# Side-chain replacements in a minibinder for phosphoribosylglycinamide formyltransferase

The starting design was a 90-residue minibinder that laid its strands, loops and second helix against a largely helical face of phosphoribosylglycinamide formyltransferase from Acidobacteriota. All structures and binding effects described here were inferred by computation, and none was observed experimentally.

Target sequence: MPVEKTILKNLRRICLALPGATETLTWGHPTFQVAGKTFSVLEVYKGELGVCMKVEKELQDIFLEDSRFFRTPYIGKHGWVTLRVYAACLDWKEIAQLIRGSYRLVRPEKLPVPKARRIVR

Starting binder sequence: MLKLEDLFDMVIARVGKNAVLIYPEGDDPDDVVAGLVRRESDNRYTALLITEDGKFRLSDYEIVNGEVKETSREISREEFRRLVKEWLKQ

The predicted pose of the binder on its target:
Amino acid sequence: MPVEKTILKNLRRICLALPGATETLTWGHPTFQVAGKTFSVLEVYKGELGVCMKVEKELQDIFLEDSRFFRTPYIGKHGWVTLRVYAACLDWKEIAQLIRGSYRLVRPEKLPVPKARRIVR
Amino acid sequence: MLKLEDLFDMVIARVGKNAVLIYPEGDDPDDVVAGLVRRESDNRYTALLITEDGKFRLSDYEIVNGEVKETSREISREEFRRLVKEWLKQ
Repeated sequence: MPVEKTILKNLRRICLALPGATETLTWGHPTFQVAGKTFSVLEVYKGELGVCMKVEKELQDIFLEDSRFFRTPYIGKHGWVTLRVYAACLDWKEIAQLIRGSYRLVRPEKLPVPKARRIVR
Repeated sequence: MLKLEDLFDMVIARVGKNAVLIYPEGDDPDDVVAGLVRRESDNRYTALLITEDGKFRLSDYEIVNGEVKETSREISREEFRRLVKEWLKQ
């Protein structure tokens, strides 16, 4: 399907530009990881192509009220949502922002920066 | 000034009648990683923000002659979640 190839091409451009990101296959689905942890998947679930991403748990219900998204099966309790790629016109700037958010939530923590030192400067 | 305008440019979804979900692209001076912004009036906005260190903030913005006046306080995760649910129902 040309649409699936186009979606995957855009996902690769966004995901593989992130530091340390790699692509693999999980049960045949293109999967993007950092330090062995998944931050996005392109998968078909019950016949529907979607992009899986992690969001803050405190914001997840907002996504679930938006018909473009549904709770990702099995891992949805960990803040995962799936964007329906055929439900609306895709906005690749928006998708990139969501993927960067997922990556940030999943990646290894940076070294902490003390807040007091930032203020003193 | 620049912060509020940048937040509106990063809208992901509408939330209720007067609010939007945002995910700022890097280089945010306050290290905001996600949030909700609700329009209170033509020049007043309230934001529920998550920062890079995982803390939650309630901010009020007033825009006067292109300048942004901000008042903010840290809030608990529980208060943040309660406010999000409240905003979602509006």

Binder L21, L36, V84 and L88 gathered around target I62, while binder I50 and F80 met target L59. Target E58 lay against binder F56, F80 and R81 and formed a salt bridge with binder R77. Binder Y23 hydrogen-bonded to target E56 and rested against F63, L98 and G101. Along the target's other interface helix, binder I12 met E94, M10 and E25 met Q97, and V33 met R104.

Each trial altered the best design so far, called the baseline. Replaced residues always belong to the binder.

1. G26E added an acidic side chain at a loop position that had no steady contact with the target. Predicted binding strength seemed level with the baseline, which was retained. The glutamate formed a salt bridge with target R104, and the pose shifted. An exposed ion pair may gain little over solvation by water.

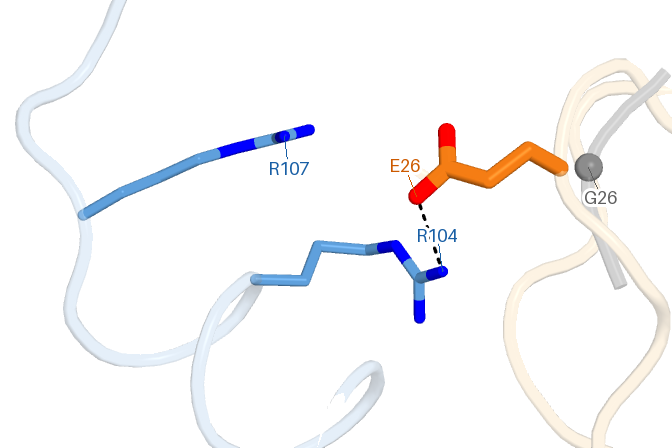
G26E beside target R104 and R107, with the old side chain gray, the new one orange and target residues blue. Here and below, any dashes link polar atoms that lie close in one sampled model; the text goes by what most predictions agree on, which may be fewer bonds.

2. V11I + E25Y altered two loop residues: V11 had no steady target contact, and E25 lay against target Q97. Computed binding placed the pair far above the baseline, and both replacements were carried forward. I11 remained off the target, whereas Y25 contacted Q97, R100 and A116; binder L88 lost target E65. A broad aromatic ring plausibly covered these side chains better than glutamate, although neither replacement was tested alone.

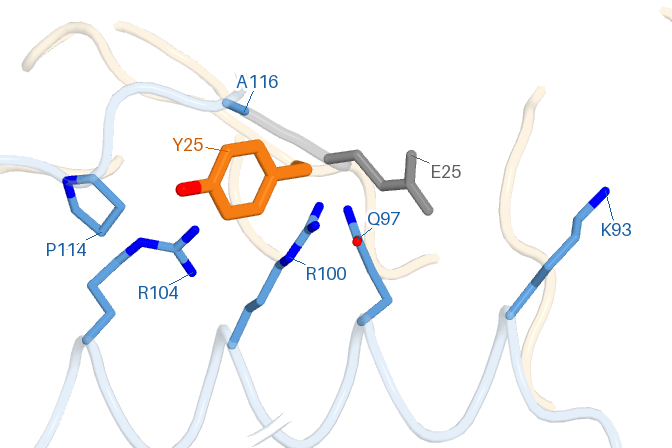
E25Y among target residues including Q97, R100 and A116.

3. R81F put an aromatic ring in the second helix, where arginine had rested against target E58. The variant was predicted to bind much less tightly than the baseline and was discarded. F81 still touched E58, and binder V15 gained target I62, but R77 lost packing against E58, and I12 lost both target L98 and a backbone hydrogen bond to target R68. Removing a positive charge beside an acidic residue probably contributed.

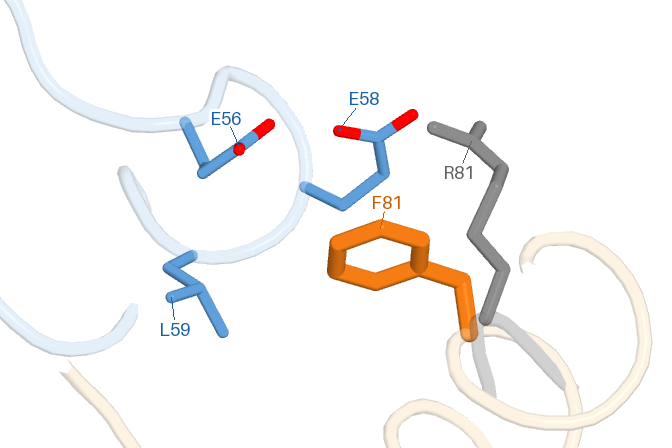
R81F near target E56, E58 and L59, with the old binder laid onto the new pose.

4. V84F + L88F enlarged two residues of the second helix, both in contact with target I62. Binding was assessed computationally as far weaker than that of the baseline, which stood. The variant could not be placed reliably on the target. Two rings may have overcrowded a space suited to smaller aliphatic side chains, but their separate effects were unknown.

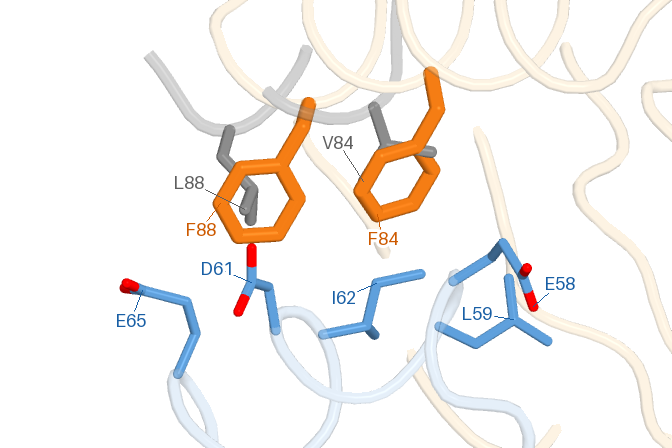
V84F and L88F around target D61, I62 and E65.

5. D9N removed a negative charge from a loop residue that did not steadily engage the target. The variant's modelled affinity was higher, and it became the baseline. N9 made no steady contact either, so the contacts did not explain the gain. An effect on loop conformation or longer-range electrostatics was possible.

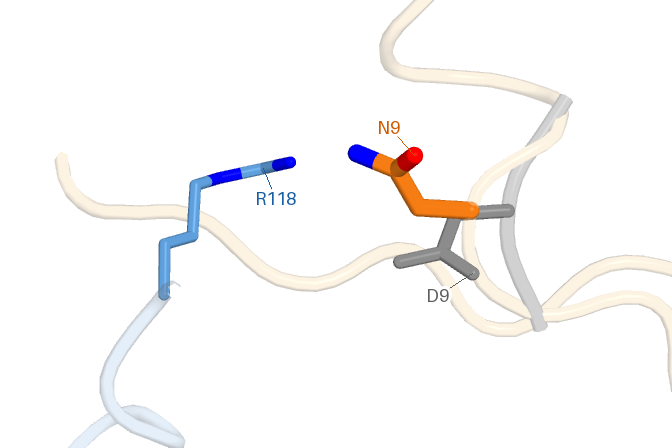
D9N and target R118.

6. I12R + L83I changed the first strand and the second helix. I12 had contacted target E94 and L98 and made the backbone hydrogen bond to R68; L83 had no steady target contact. The pair weakened predicted binding and was not kept. R12 only grazed E94, and I83 stayed off the target. Binder I11 gained target E94 and Q97, and V15 gained I62, but L21 lost L59 and I62, and P24 lost a backbone hydrogen bond to Q97. Arginine seemed a poor substitute for a compact hydrophobic residue beside L98.

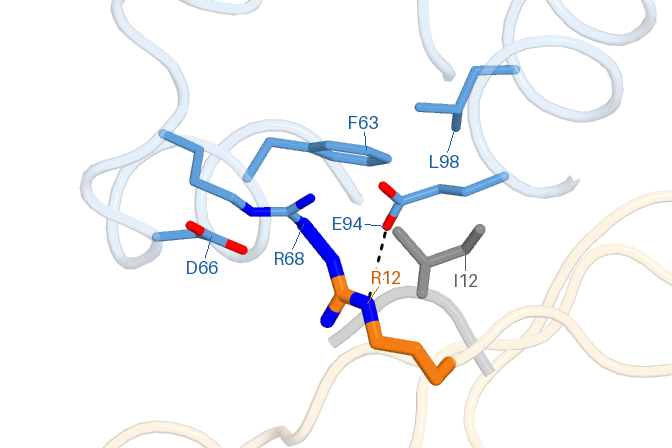
I12R near target R68, E94 and L98.

7. I12R + N65G combined the same replacement of I12, the partner of target R68, E94 and L98, with glycine at a loop position lacking steady target contact. Computed binding strength appeared lower than for the baseline, which again stood. R12 merely brushed E94, and G65 made no steady contact. Once more, binder V15 gained I62 while P24 lost its bond to Q97. Similar results with different companions implicated I12R without isolating it.

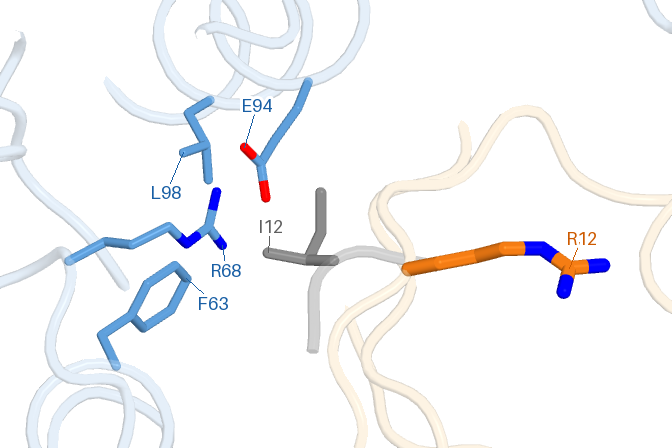
I12R with target F63, R68, E94 and L98.

8. A13I + L36A enlarged one strand residue and shortened another. A13 had lightly touched target D66 and R68, and L36 had contacted I62. The prediction placed this variant about level with the baseline, and it was not adopted. In a shifted pose, I13 took over target E94 and L98 from I12, which also lost its bond to R68, while A36 only skimmed L59 and I62. Binder I11 gained Q97, and V15 gained D66. One isoleucine apparently stood in for another, suggesting that hydrophobic cover of L98 mattered more than which position supplied it.

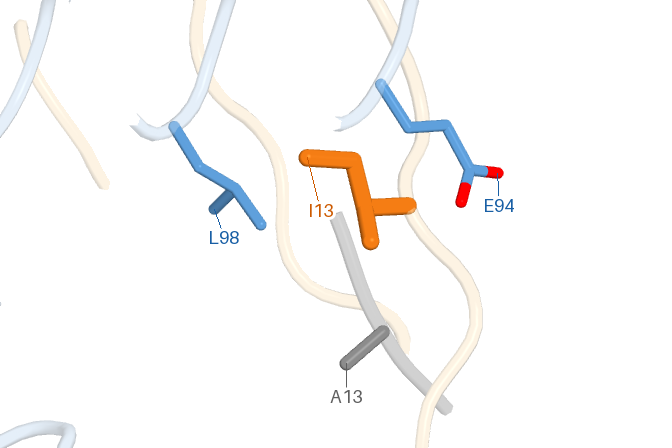
A13I against target E94 and L98, with the old binder laid onto the new pose.

9. E5L + V15I changed a first-helix residue with no steady target contact and a first-strand residue that just reached target I62. The variant was expected to bind more tightly than the baseline, and both replacements were carried forward. L5 stayed off the target, but I15 settled against I62. Binder A13 gained target D66, while L21 lost L59. The extra carbon at position 15 plausibly improved hydrophobic packing, though a contribution from E5L could not be excluded.

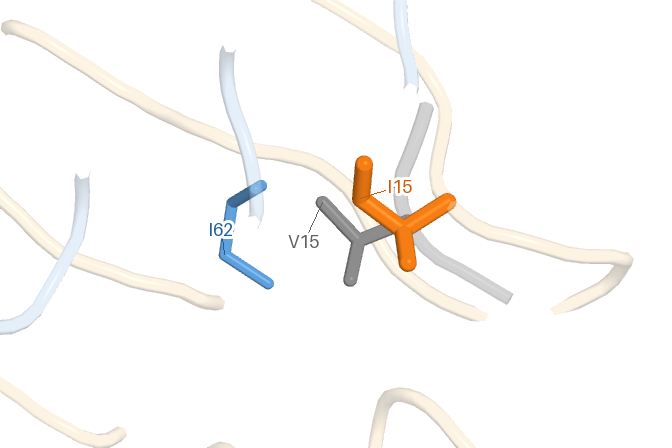
V15I beside target I62.

10. Y25K + F56H replaced the loop tyrosine, which now lay against target Q97 and R117, and the fifth-strand phenylalanine adjoining target E58. Modelled binding was far weaker, so the baseline was kept. K25 made a backbone hydrogen bond to Q97, H56 hydrogen-bonded to E58, binder E52 paired with target R107, and L21 regained L59. However, binder M10 lost Q97, A13 lost D66, and Y23 lost a backbone bond to Q97. The new polar interactions apparently did not compensate for the lost packing.

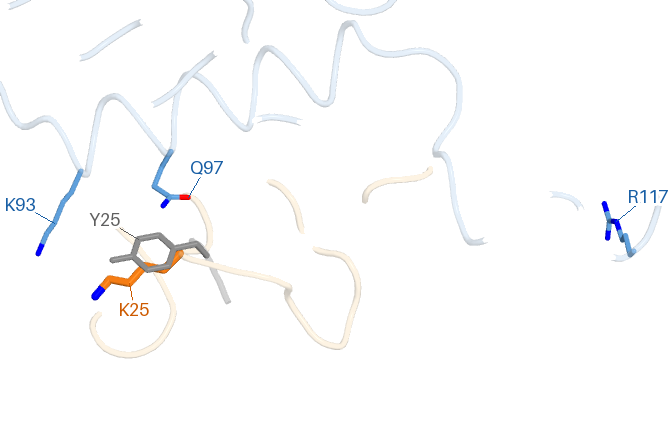
Y25K near target K93, Q97 and R117.

11. M10I introduced a branched side chain in the loop, where methionine had spanned target K93, E94 and Q97. Predicted affinity was much lower than that of the baseline, and the replacement was dropped. I10 kept K93 and Q97 but not E94. Binder Y23 lost its backbone bond to Q97, Y25 lost its packing there, and A13 lost D66, although L21 regained L59. Methionine's length and flexibility probably let it follow the helix surface in a way isoleucine could not.

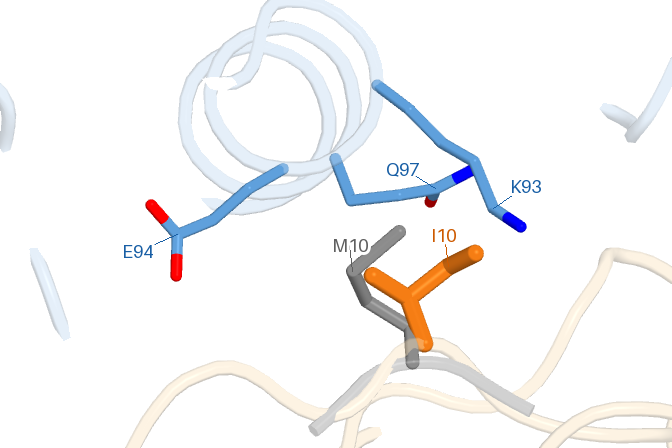
M10I against target K93, E94 and Q97.

12. I12R + Y25V altered I12, which by now contacted target F69 as well as R68, E94 and L98, together with the tyrosine against Q97 and R117. The pair greatly weakened computed binding and was discarded. R12 only grazed target D91, and V25 contacted A116 instead. Binder I11 moved onto E94 and L98, but M10 lost K93, E94 and Q97. Disturbing both ends of the binder's hold on this helix probably explained the size of the loss.

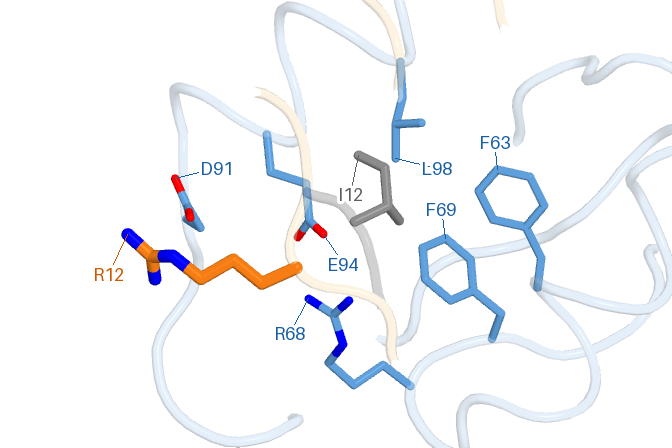
I12R near target F69, D91, E94 and L98.

13. L21I + R81W changed the second-strand leucine against target I62 and F63 and the arginine against target E58. Predicted binding strength was far lower than for the baseline, which remained. No dependable binding arrangement emerged. The result echoed R81F, consistent with an aromatic ring being unsuitable in place of this arginine, although altered branching at position 21 may also have mattered.

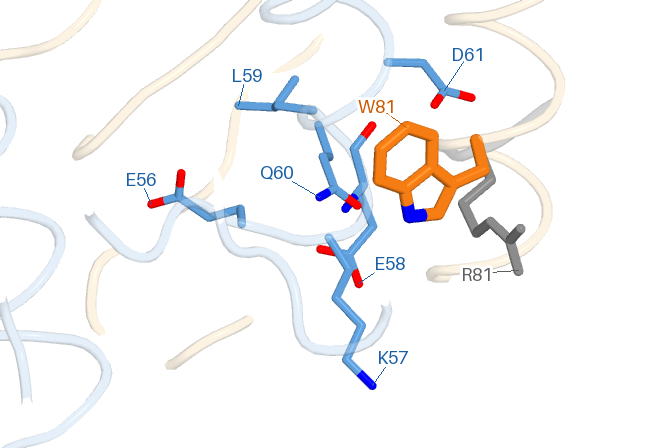
R81W near target E58 and its neighbors, with the variant laid onto the earlier design's pose.

14. D27L + L36S replaced a loop aspartate at the fringe of target K115 and R117 and the third-strand leucine against I62. Computation placed the variant far below the baseline, and it was set aside. Its position on the target was uncertain. It had given up both an acid near basic residues and hydrophobic cover for I62, and either loss could have contributed.

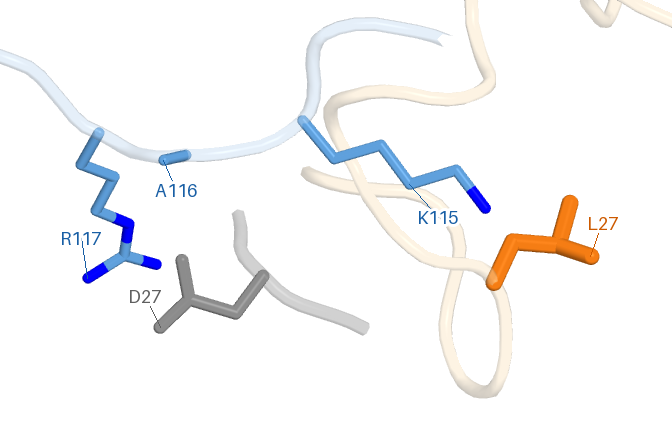
D27L near target K115, A116 and R117, with the variant laid onto the earlier design's pose.

15. A34Y + R77P altered a third-strand alanine that lightly touched target E56 and L59 and the helical arginine salt-bridged to E58. The variant was expected to bind far less tightly, leaving the baseline in place. No trustworthy complex was obtained. Tyrosine may have been too bulky, while proline removed the charge and could have distorted the helix.

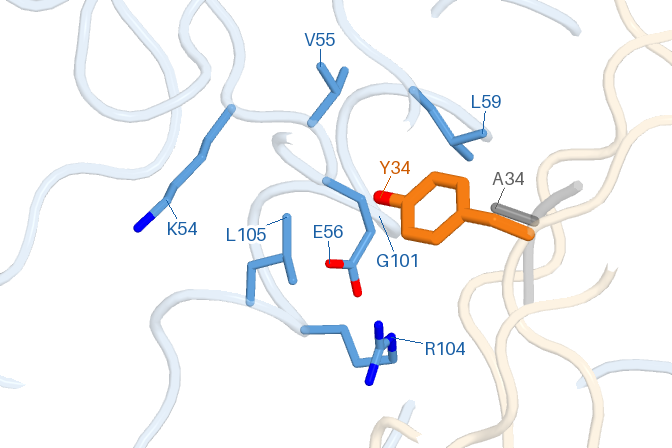
A34Y among target residues including E56, L59 and R104.

16. I12D + F56R put charges in place of the isoleucine contacting target R68, F69, E94 and L98 and the phenylalanine against E58. Binding was predicted to be far weaker than that of the baseline, and neither replacement was kept. The pose shifted: R56 formed a salt bridge with E58, and binder Y23 gained G101, but D12 had no steady contact and M10 lost K93, E94 and Q97. Aspartate was probably ill suited to a hydrophobic patch bordered by acidic E94.

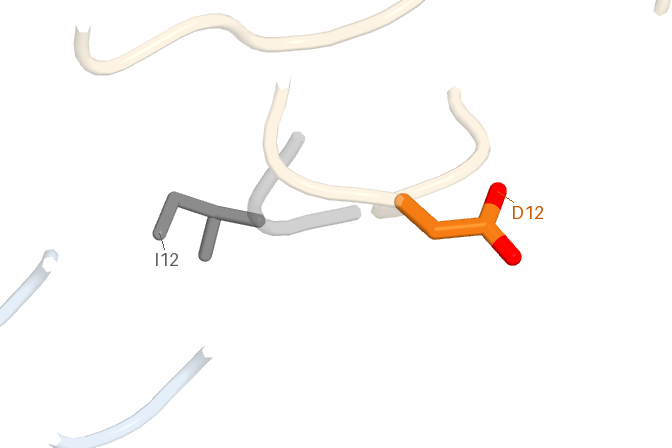
I12D, with the old binder laid onto the new pose and no target residue close enough to be drawn.

17. I12W + F80K enlarged the isoleucine beside target F69, E94 and L98 and put a charge in place of the helical phenylalanine against E58 and L59. Modelled affinity was far lower, and the baseline stood. The complex could not be modelled with confidence. Tryptophan may have been too large for its site, or lysine a poor cover for L59; the pairing left this unresolved.

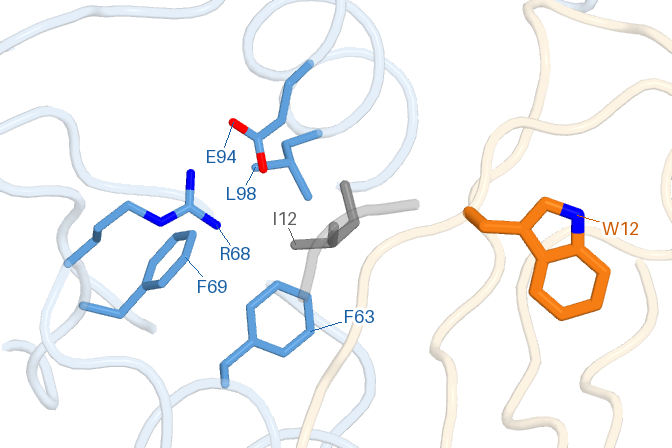
I12W near target F63, F69 and L98, with the variant laid onto the earlier design's pose.

18. F56R alone replaced the ring lying against target E58. It weakened predicted binding and was not adopted. R56 formed salt bridges with target E56 and E58, but the pose shifted, and binder R77 lost packing against E58, Y23 against Q97, and A13 against D66. The ion pairs seemingly did not repay the lost packing. The loss was smaller than in trial 16, suggesting that I12D had added a penalty of its own.

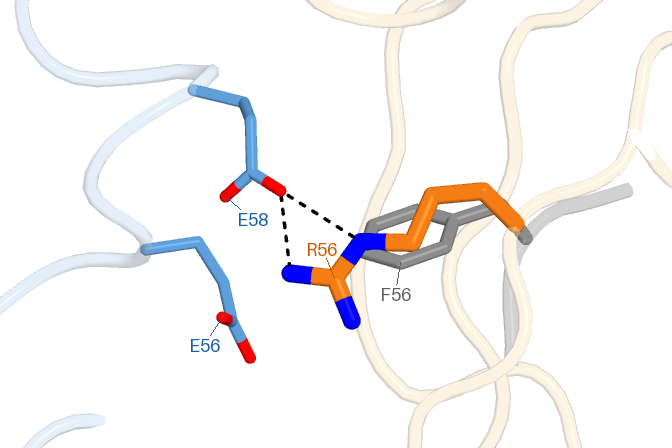
F56R beside target E56 and E58.

The best design overall was that of trial 9, carrying E5L + D9N + V11I + V15I + E25Y. It was predicted to bind far better than the starting design, with a confidently modelled interface that also included salt bridges from binder D30 and E52 to target K115.

Final binder sequence: MLKLLDLFNMIIARIGKNAVLIYPYGDDPDDVVAGLVRRESDNRYTALLITEDGKFRLSDYEIVNGEVKETSREISREEFRRLVKEWLKQ

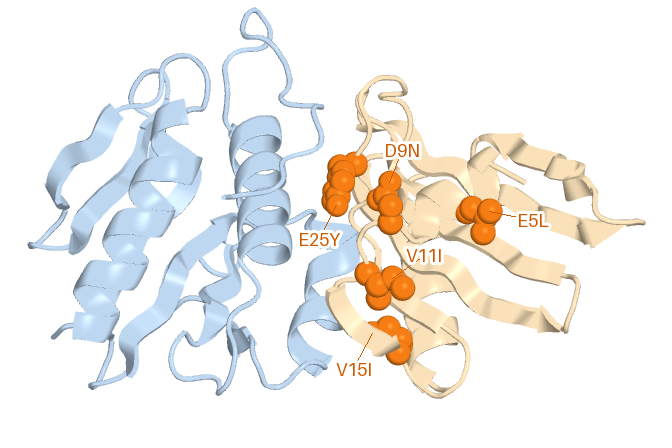
The final complex, with the target pale blue, the binder pale orange and side chains that differ from the start shown as orange spheres.

Taken together, the predictions favored hydrophobic cover of target L59, I62 and F63, supplied by aliphatic residues at binder positions 15, 21, 36, 50, 84 and 88, together with Y23 and F80. Along the target helix bearing E94, Q97 and L98, they favored flexible methionine at binder position 10, isoleucine at 12 and tyrosine at 25, with the backbone of Y23 and P24 bonded to Q97. Around target E58, they favored phenylalanine at binder position 56 and arginine at 77 and 81. Neutral asparagine at position 9 was preferred to aspartate for reasons the contacts did not reveal.

The predictions argued against branching at position 10 and an aromatic ring at 81 and, from combined replacements only, against charge at 12 or rings at both 84 and 88. They gave no support for trading established packing for new salt bridges or hydrogen bonds.